Mutating a minibinder against acyl-CoA thioesterase

The target was acyl-CoA thioesterase, with this sequence: MLNDPRFTAEVELTIPFHDVDMMGVAWHGNYFRYFEIAREALLNQFDYGYRQMKASGYLWPVVDTRVKYRNALTFEQRIRVRARLEEYENRLRIGYEIFDAQTGKRATTGYTIQVAVEEKSREMCFVSPDILFERMGVTP

The starting binder was: SRRKSEKEQLEDQAEFLAEIIESQLAAAAGGVVDDDGDDIIIEGVPIEMLRFFIRQLRRRAREL

Computed backbone of the complex, before any changes:
């Protein structure tokens, strides 16, 4: 389990009008975008964000995503989205939590799993590329 | 502790993806998979792309 603060990031967002449905709550598809914003912040903390991933010659498609909705998010609600790196050796597993920024109540949990694919060959990696380990400052 | 061989790692990664496919198909067939009433839709690359990756991994494993 990774407990290093470099492998956890948090962003604050305010739910905009166009993210909510006619019921006044955020439509479920937008949750993946909230996760993506936090994921980008996390990856940037060890200099392996989306631009660095592309420059390294690897694509990192998301192969699995899950979201558990405990409480609705509503228009103008301030939220904190936390991303934590959970696995890296064969895949990137990132866990997410969404909190109400005012009350601290956890409204959402979830995860994404990405795998590395060599851009030129389109071959999937069964072990994450060394550049990931180098940027994280870890040994596999 | 015993380190997994390259062949074993390829096979394990292929099986991991196969389990993802099963999970995605179950969610699509039954809607929400929810042990406590609040789970929702799985998203990711198309299932045919996962099948392609599995075939690559298994082919490489057989070559070892």
């Amino acid at each position: 389990m990774l407990n290093d603060p470099r492998f956890t990031a948090e962003v604050e967002l305010t739910i905009p009008f166009h993210d909510v449905d006619m019921m006044g709550v955020a439509w479920h598809g937008n949750y993946f975008r909230y996760f993506e914003i936090a994921r980008e912040a996390l990856l940037n903390q060890f200099d392996y964000g989306y631009r660095q991933m592309k420059a390294s010659g690897y694509l990192w498609p998301v192969v699995d995503t899950r979201v558990k909705y405990r409480n609705a998010l509503t228009f103008e609600q301030r939220i904190r989205v936390r991303a934590r790196l959970e696995e890296y050796e064969n895949r990137l597993r990132i866990g997410y939590e969404i909190f109400d920024a005012q009350t601290g109540k956890r409204a959402t949990t979830g995860y994404t799993i990405q795998v590395a694919v060599e851009e030129k060959s389109r071959e999937m990696c069964f072990v994450s590329p060394d550049i990931l380990f180098e940027r994280m400052g870890v040994t596999p | 502790s015993r380190r997994k061989s390259e062949k074993e790692q390829l096979e394990d990664q292929a099986e991991f993806l196969a389990e993802i496919i099963e999970s995605q198909l179950a969610a699509a067939a039954g809607g929400v998979v929810d042990d406590d009433g609040d789970d929702i839709i799985i998203e990711g690359v198309p299932i045919e792309m996962l099948r392609f990756f599995i075939r690559q991994l298994r082919r490489r494993a057989r070559e070892l």

All structures and outcomes here were predicted computationally, and none has been tested by experiment.

The first mutant took the starting binder as its template and combined Phe16Met, Ile42Leu and Glu43Asp. Phe16, in the binder's first helix, had rested against the target's Arg91 and Ile113. On the binder's strand, Ile42 had touched target Arg66, while Glu43 touched target Phe32 and paired backbones with Thr65. Owing to these mutations, the predicted complex weakened greatly. No reliable binding mode emerged, so the loss could not be traced to any one of them.

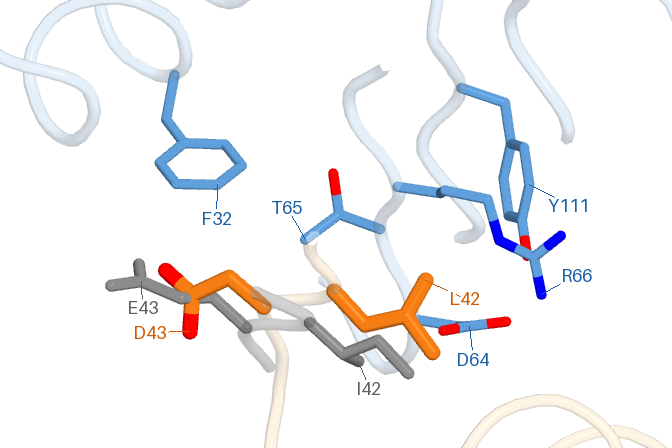
Glu43Asp and Ile42Leu near target Phe32, Thr65 and Arg66, with old side chains gray, new ones orange and target residues blue. The close-ups each come from a single predicted structure, whose polar contacts are dashed; the description keeps to bonds found in a majority of the models.

Next came Phe16Leu, Ser23Ala and Glu48Ser. Besides Phe16, this altered Ser23, which had hydrogen-bonded to target Arg66, and Glu48, a second-helix residue with no regular partner. What followed for predicted binding was severe impairment. The binder's placement became uncertain, and although alanine cannot make the serine's hydrogen bond, nothing singled that out as the cause.

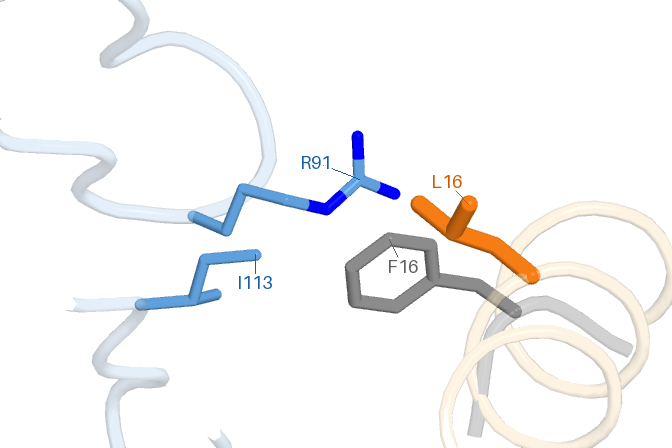
Phe16Leu, overlaid on the template's pose, beside target Arg91 and Ile113.

Gly44Asn, Arg51Glu and Arg60Lys changed a loop glycine that grazed target Val62 and Val63, and two second-helix arginines. Arg51 had no lasting contact, whereas Arg60 formed a salt bridge with target Glu123 and leaned on Phe126. With these mutations, the binder likely ranked alongside the template, which was kept. Lys60 preserved the charge and the salt bridge, though its Phe126 contact went, as did the backbone bond from binder Val45 to target Val62.

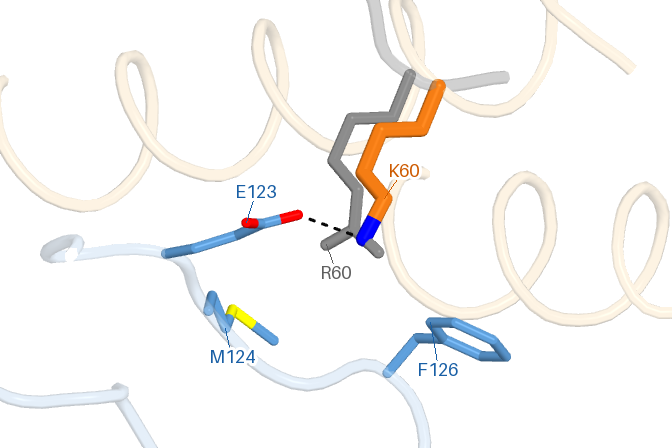
Arg60Lys with target Glu123, Met124 and Phe126.

Leu10Met, Gln13Ser and Ser23Tyr all lay in the first helix. Leu10 had touched target Phe126, and Ser23 had bonded to Arg66. Gln13 had hydrogen-bonded to the target's Arg91 and Asn90 backbone while lying against Met124 and Phe126. Carrying these mutations, the binder was probably far weaker than the template. It could not be placed reliably. Serine's short reach at position 13 was a plausible contributor.

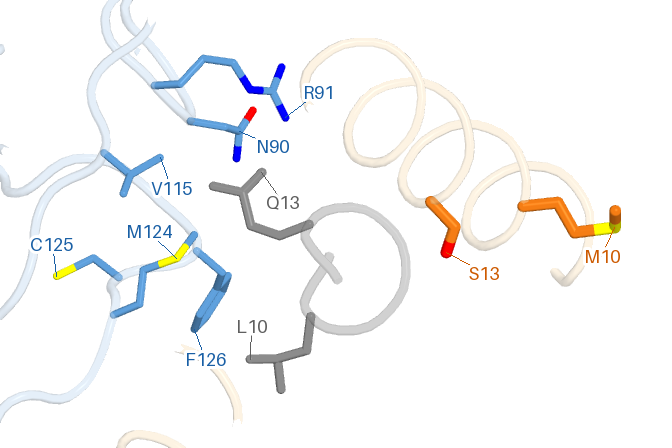
Gln13Ser and Leu10Met, overlaid on the template's pose, near target Asn90, Arg91, Met124 and Phe126.

Leu10Ile, Ala14Ile and Glu43Gly involved the leucine on target Phe126, an alanine with no regular partner, and the strand glutamate beside target Phe32 and Thr65. Owing to this combination, the predicted complex strengthened greatly, and the mutant became the template. Ile10 still met Phe126, Ile14 stayed off the target, and Gly43 kept the backbone bond to Thr65. Binder Phe16 gained target Val63 and binder Ile41 gained Val67, although Arg60 lost its salt bridge. Removing the glutamate may have let the strand settle closer, but its contribution was not isolated.

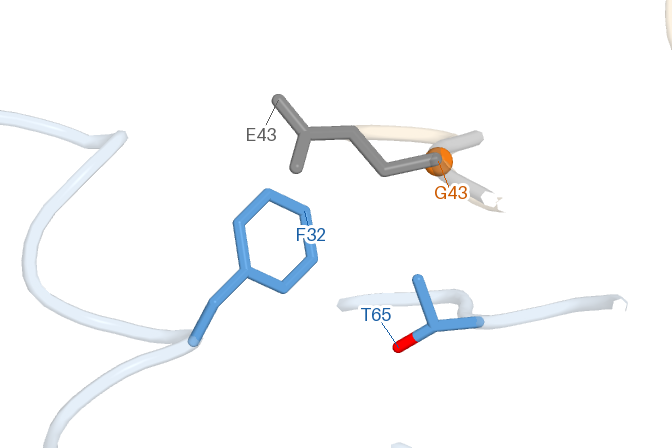
Glu43Gly beside target Phe32 and Thr65.

The binder was then changed by Asp36Gly, Phe53Leu and Gln56Ile. Asp36, in a loop, had skimmed target Lys68 and Arg70. In the second helix, Phe53 had covered target Val117 and Met124, and Gln56 had touched Glu123 and hydrogen-bonded to the backbone of Arg122 and Met124. Predicted binding was badly impaired, with no dependable pose. Leucine covers less surface than phenylalanine and isoleucine lacks glutamine's amide, so either could have mattered.

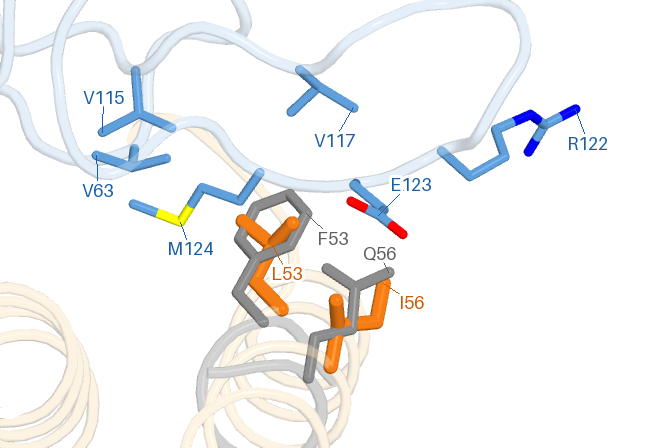
Phe53Leu and Gln56Ile near target Val117, Arg122, Glu123 and Met124.

Gln13Ser, Asp38Leu and Arg60Lys replaced the glutamine spanning target Asn90, Arg91, Met124 and Phe126, a loop aspartate salt-bridged to target Lys68 and Arg70, and the arginine on Phe126. With these, the binder likely ranked below the template. Ser13 made only glancing contacts, and Leu38 gave up the salt bridges, while Lys60 formed one with target Glu123. The strand also appeared to slip, with binder Leu38 and Ile40 now pairing with target Tyr69 and Val67. The lost polar contacts and shifted register probably outweighed the lysine's gain.

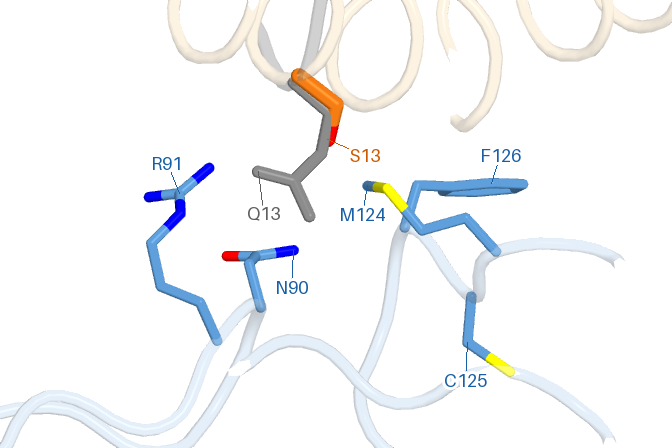
Gln13Ser with target Asn90, Arg91, Met124 and Phe126.

Gln24Glu, Asp36Val and Phe52Tyr altered peripheral residues: Gln24 had brushed target Val63, Asp36 Lys68 and Arg70, and second-helix Phe52 Arg122. Carrying them, the binder was probably weaker than the template. Tyr52 added a hydrogen bond to the target's Arg122 backbone, and Glu24 remained marginal. However, Val36 left the surface, binder Asp38 lost target Arg70, and binder Ser23 lost Arg66. Removing an acid near the target's basic patch may have loosened the loop.

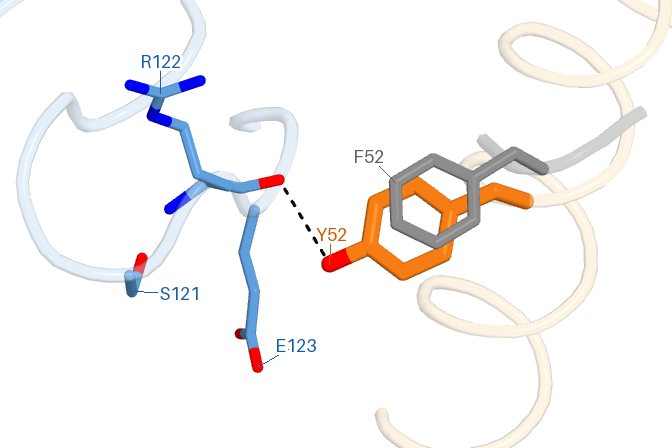
Phe52Tyr beside target Ser121, Arg122 and Glu123.

Ser23Tyr, Ile41Val and Phe53Tyr followed. Ser23 had bonded to target Arg66, and Phe53 had covered Val117 and Met124. Ile41, on the strand, had nestled among target His28, Phe32, Val67 and Tyr69 and paired backbones with Val67. The predicted complex stayed about as strong as before, and the template was unchanged. Tyr23 lay against Arg66, Val41 lost only its packing on Val67, and Tyr53 kept the same partners, suggesting that the ring could accept a hydroxyl.

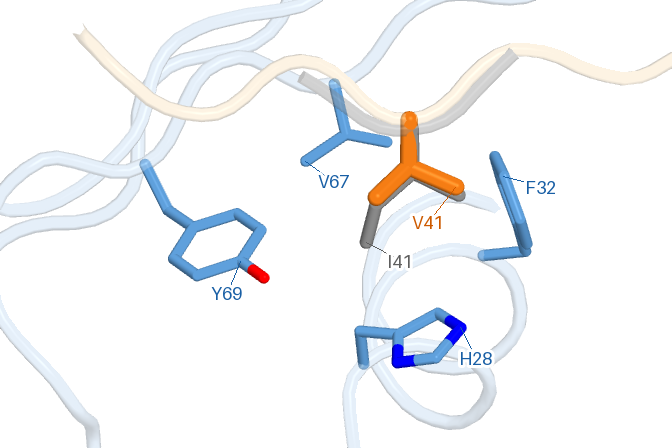
Ile41Val among target His28, Phe32, Val67 and Tyr69.

Asp38Arg, Ile40Pro and Leu57Glu changed the aspartate paired with target Lys68 and Arg70, a strand residue against Lys68, and a second-helix leucine on target Met124. The predicted result was severe impairment, without a trustworthy pose. Each had a plausible cost: arginine faced like charges, proline disrupts strands, and glutamate put a charge on a hydrophobic contact.

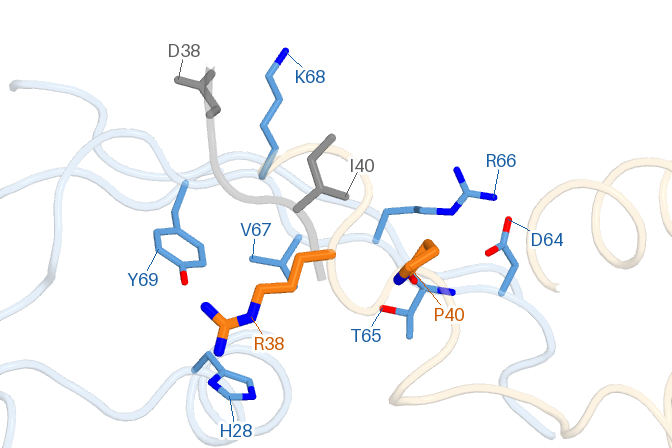
Asp38Arg and Ile40Pro, overlaid on the template's pose, along target Asp64 to Tyr69.

Phe16Asp, Asp39Trp and Leu50Val came next. Phe16 had contacted target Val63, Arg91 and Ile113, the strand's Asp39 had touched and paired backbones with target Tyr69, and second-helix Leu50 had met Val63. With these mutations, the binder likely ranked far below the template. Its position was unresolved. A carboxylate beside the target's valine and isoleucine seemed a poor match, though the other mutations may have contributed.

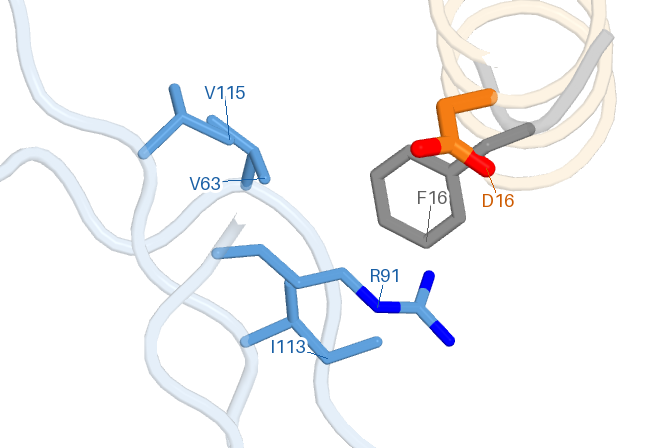
Phe16Asp near target Val63, Arg91, Ile113 and Val115.

Glu6Val, Asp36Glu and Leu57Arg replaced a first-helix residue on target Phe126, the aspartate near Lys68 and Arg70, and the leucine on Met124. Carrying them, the binder was probably much weaker than the template. Again no clear pose emerged. Both charges at position 57 had now accompanied large losses, suggesting that target Met124 favored a nonpolar neighbor.

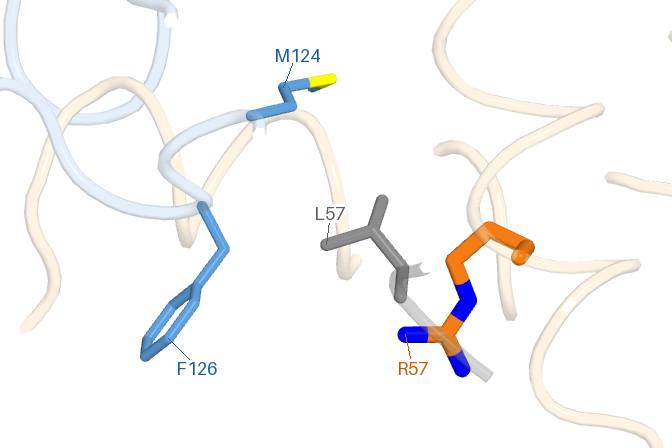
Leu57Arg, overlaid on the template's pose, beside target Met124 and Phe126.

Arg3Asn, Ile41Ala and Gly44Leu altered an N-terminal residue that grazed target Pro140, the isoleucine among His28, Phe32, Val67 and Tyr69, and the glycine skirting target Val62 to Thr65. The predicted complex held much as before, so the template stayed. Ala41 retained only His28 and the backbone bond to Val67, while Asn3 and Leu44 had no regular partners. Binder Met49 gained target Pro61, and binder Val45 lost its bond to Val62. Backbone pairing apparently mattered more than bulk at position 41.

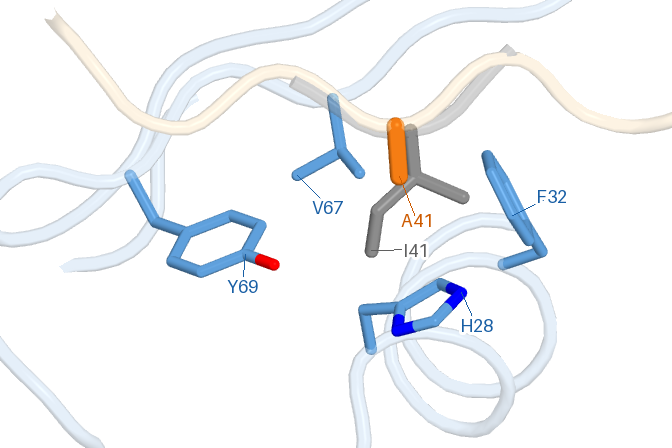
Ile41Ala among target His28, Phe32, Val67 and Tyr69.

The binder was next changed by Arg3Pro, Gln13Asn and Phe16Leu. Arg3 had brushed target Pro140, Gln13 had bonded to Asn90 and Arg91, and Phe16 had touched Val63, Arg91 and Ile113. There was no net effect on predicted binding, and the mutant was set aside. Pro3 was off the target and Leu16 touched only Arg91. Asn13 stayed against target Met124 and Phe126 and bonded to the latter's backbone, which may have compensated for its lost partners.

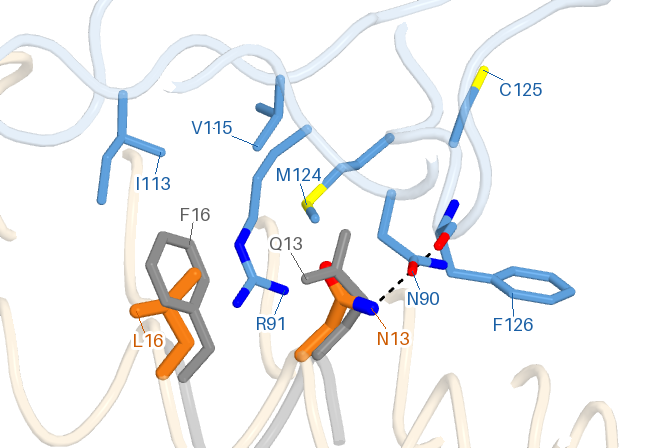
Gln13Asn and Phe16Leu near target Asn90, Arg91, Ile113, Met124 and Phe126.

Lys7Arg, Phe16Leu and Ile40Val changed a first-helix lysine with no lasting contact, the same phenylalanine, and the strand isoleucine on target Lys68. With these, the binder likely ranked above the template, and replaced it. Arg7 remained unengaged, Leu16 kept target Arg91 and Ile113 but not Val63, and Val40 reached Arg66 as well as Lys68. Valine suits strands and may have fitted better between those long side chains, although the gain belonged to the set.

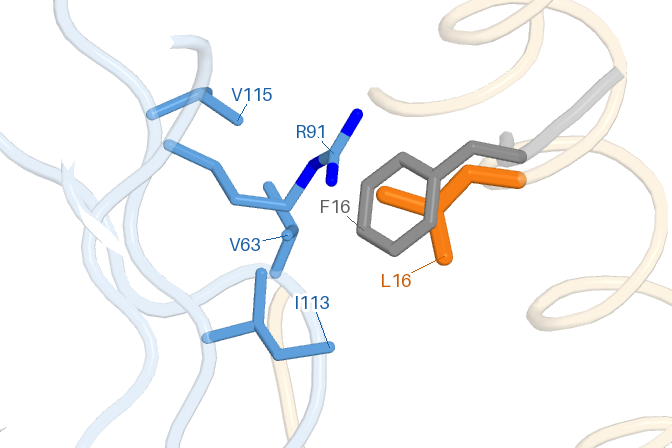
Phe16Leu with target Val63, Arg91, Ile113 and Val115.

Arg3Pro, Gln13Asn and Ser23Val replaced an arginine now clear of the target, the glutamine bonded to target Asn90 and Arg91, and the serine bonded to Arg66. Carrying them, the binder was probably no different from the template, which was retained. Asn13 again bonded to the target's Phe126 backbone, and Pro3 and Val23 had no steady partners. Binder Leu16 lost target Ile113, and binder Ile20 lost Val63. The serine's hydrogen bond thus appeared dispensable.

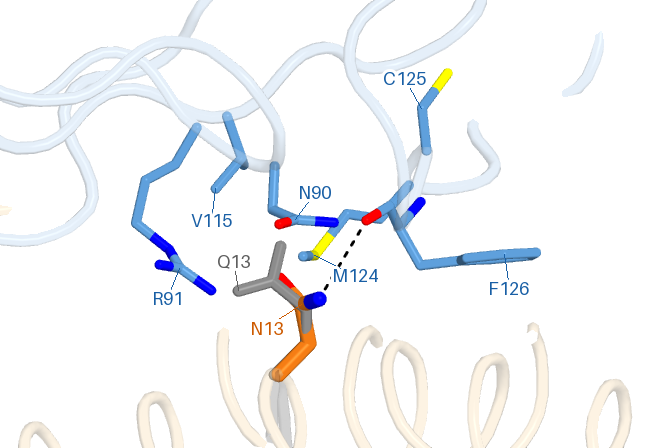
Gln13Asn beside target Asn90, Arg91, Met124 and Phe126.

Asp39Leu, Ile42Met and Gln56Val altered the strand residues on target Tyr69 and Arg66, and the glutamine bonded to the target's Arg122 and Met124 backbone. Owing to these mutations, the predicted complex weakened greatly. Leu39 and Met42 kept their predecessors' contacts, but Val56 only touched target Glu123. Binder Asp34 also lost target Lys68, and binder Ile41 its packing on Val67. The missing amide was a likely cause, consistent with the earlier isoleucine at position 56.

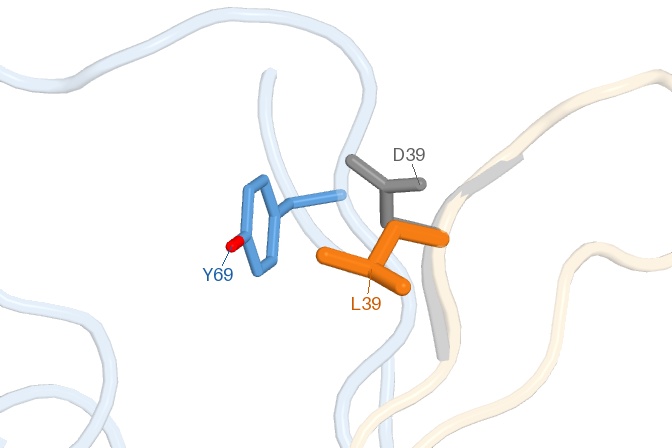
Asp39Leu beside target Tyr69.

Asp39Glu, Phe52Tyr and Ala61Leu changed the aspartate paired with target Tyr69, the phenylalanine grazing Arg122, and a second-helix alanine with no regular partner. What followed for predicted binding was enhancement, and this mutant became the template. Glu39 kept the Tyr69 contacts and Leu61 stayed off the target. Tyr52 lay against target Arg122 and bonded to its backbone, while binder Gln56 gave up that bond and settled against Met124. The hydroxyl may have helped, but it had made the same bond in a mutant predicted to be weaker, so it could not take sole credit.

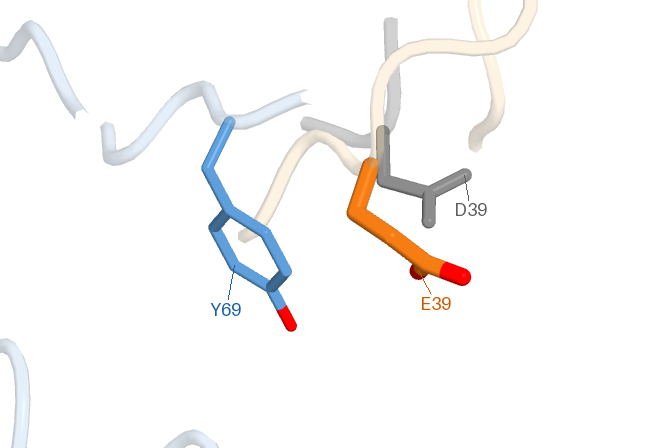
Asp39Glu beside target Tyr69.

This was the best design overall, predicted to bind far better than the start and with a confidently modelled interface. It carried Lys7Arg, Leu10Ile, Ala14Ile, Phe16Leu, Asp39Glu, Ile40Val, Glu43Gly, Phe52Tyr and Ala61Leu.

Its sequence was: SRRKSEREQIEDQIELLAEIIESQLAAAAGGVVDDDGDEVIIGGVPIEMLRYFIRQLRRRLREL

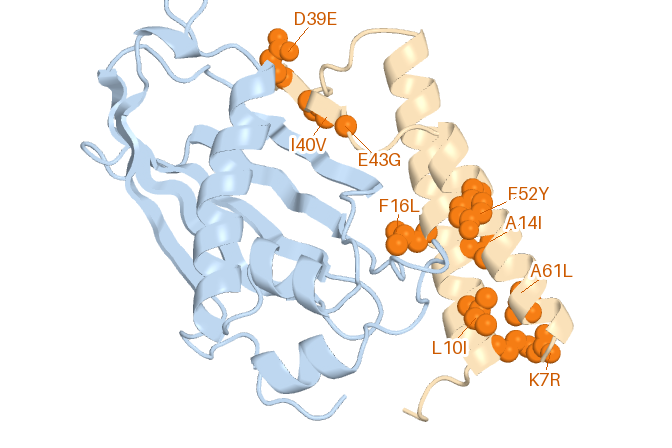
The final complex, with the target pale blue, the binder pale orange and side chains that differ from the start as orange spheres.

The predictions favored a binder whose strand paired with the target's, through positions 39, 41 and 43 against target Tyr69, Val67 and Thr65, with valine at 40, glycine at 43 and an acidic residue at 38 facing target Lys68 and Arg70. They also favored two helices gathered around target Met124 and Phe126, with hydrophobic side chains at binder positions 10, 17 and 57, an aromatic ring at 53, and amides at 13 and 56 to bond with the target's backbone. Leucine or phenylalanine at 16 suited target Arg91 and Ile113, and tyrosine at 52 could reach Arg122. Binder positions 3, 23 and 44, and the side chain at 41, tolerated variety. Although every mutation was tested in company, the predictions argued against charge at 16 or 57, serine at 13, branched hydrophobic residues at 56, loss of the acid at 36 or 38, and proline in the strand.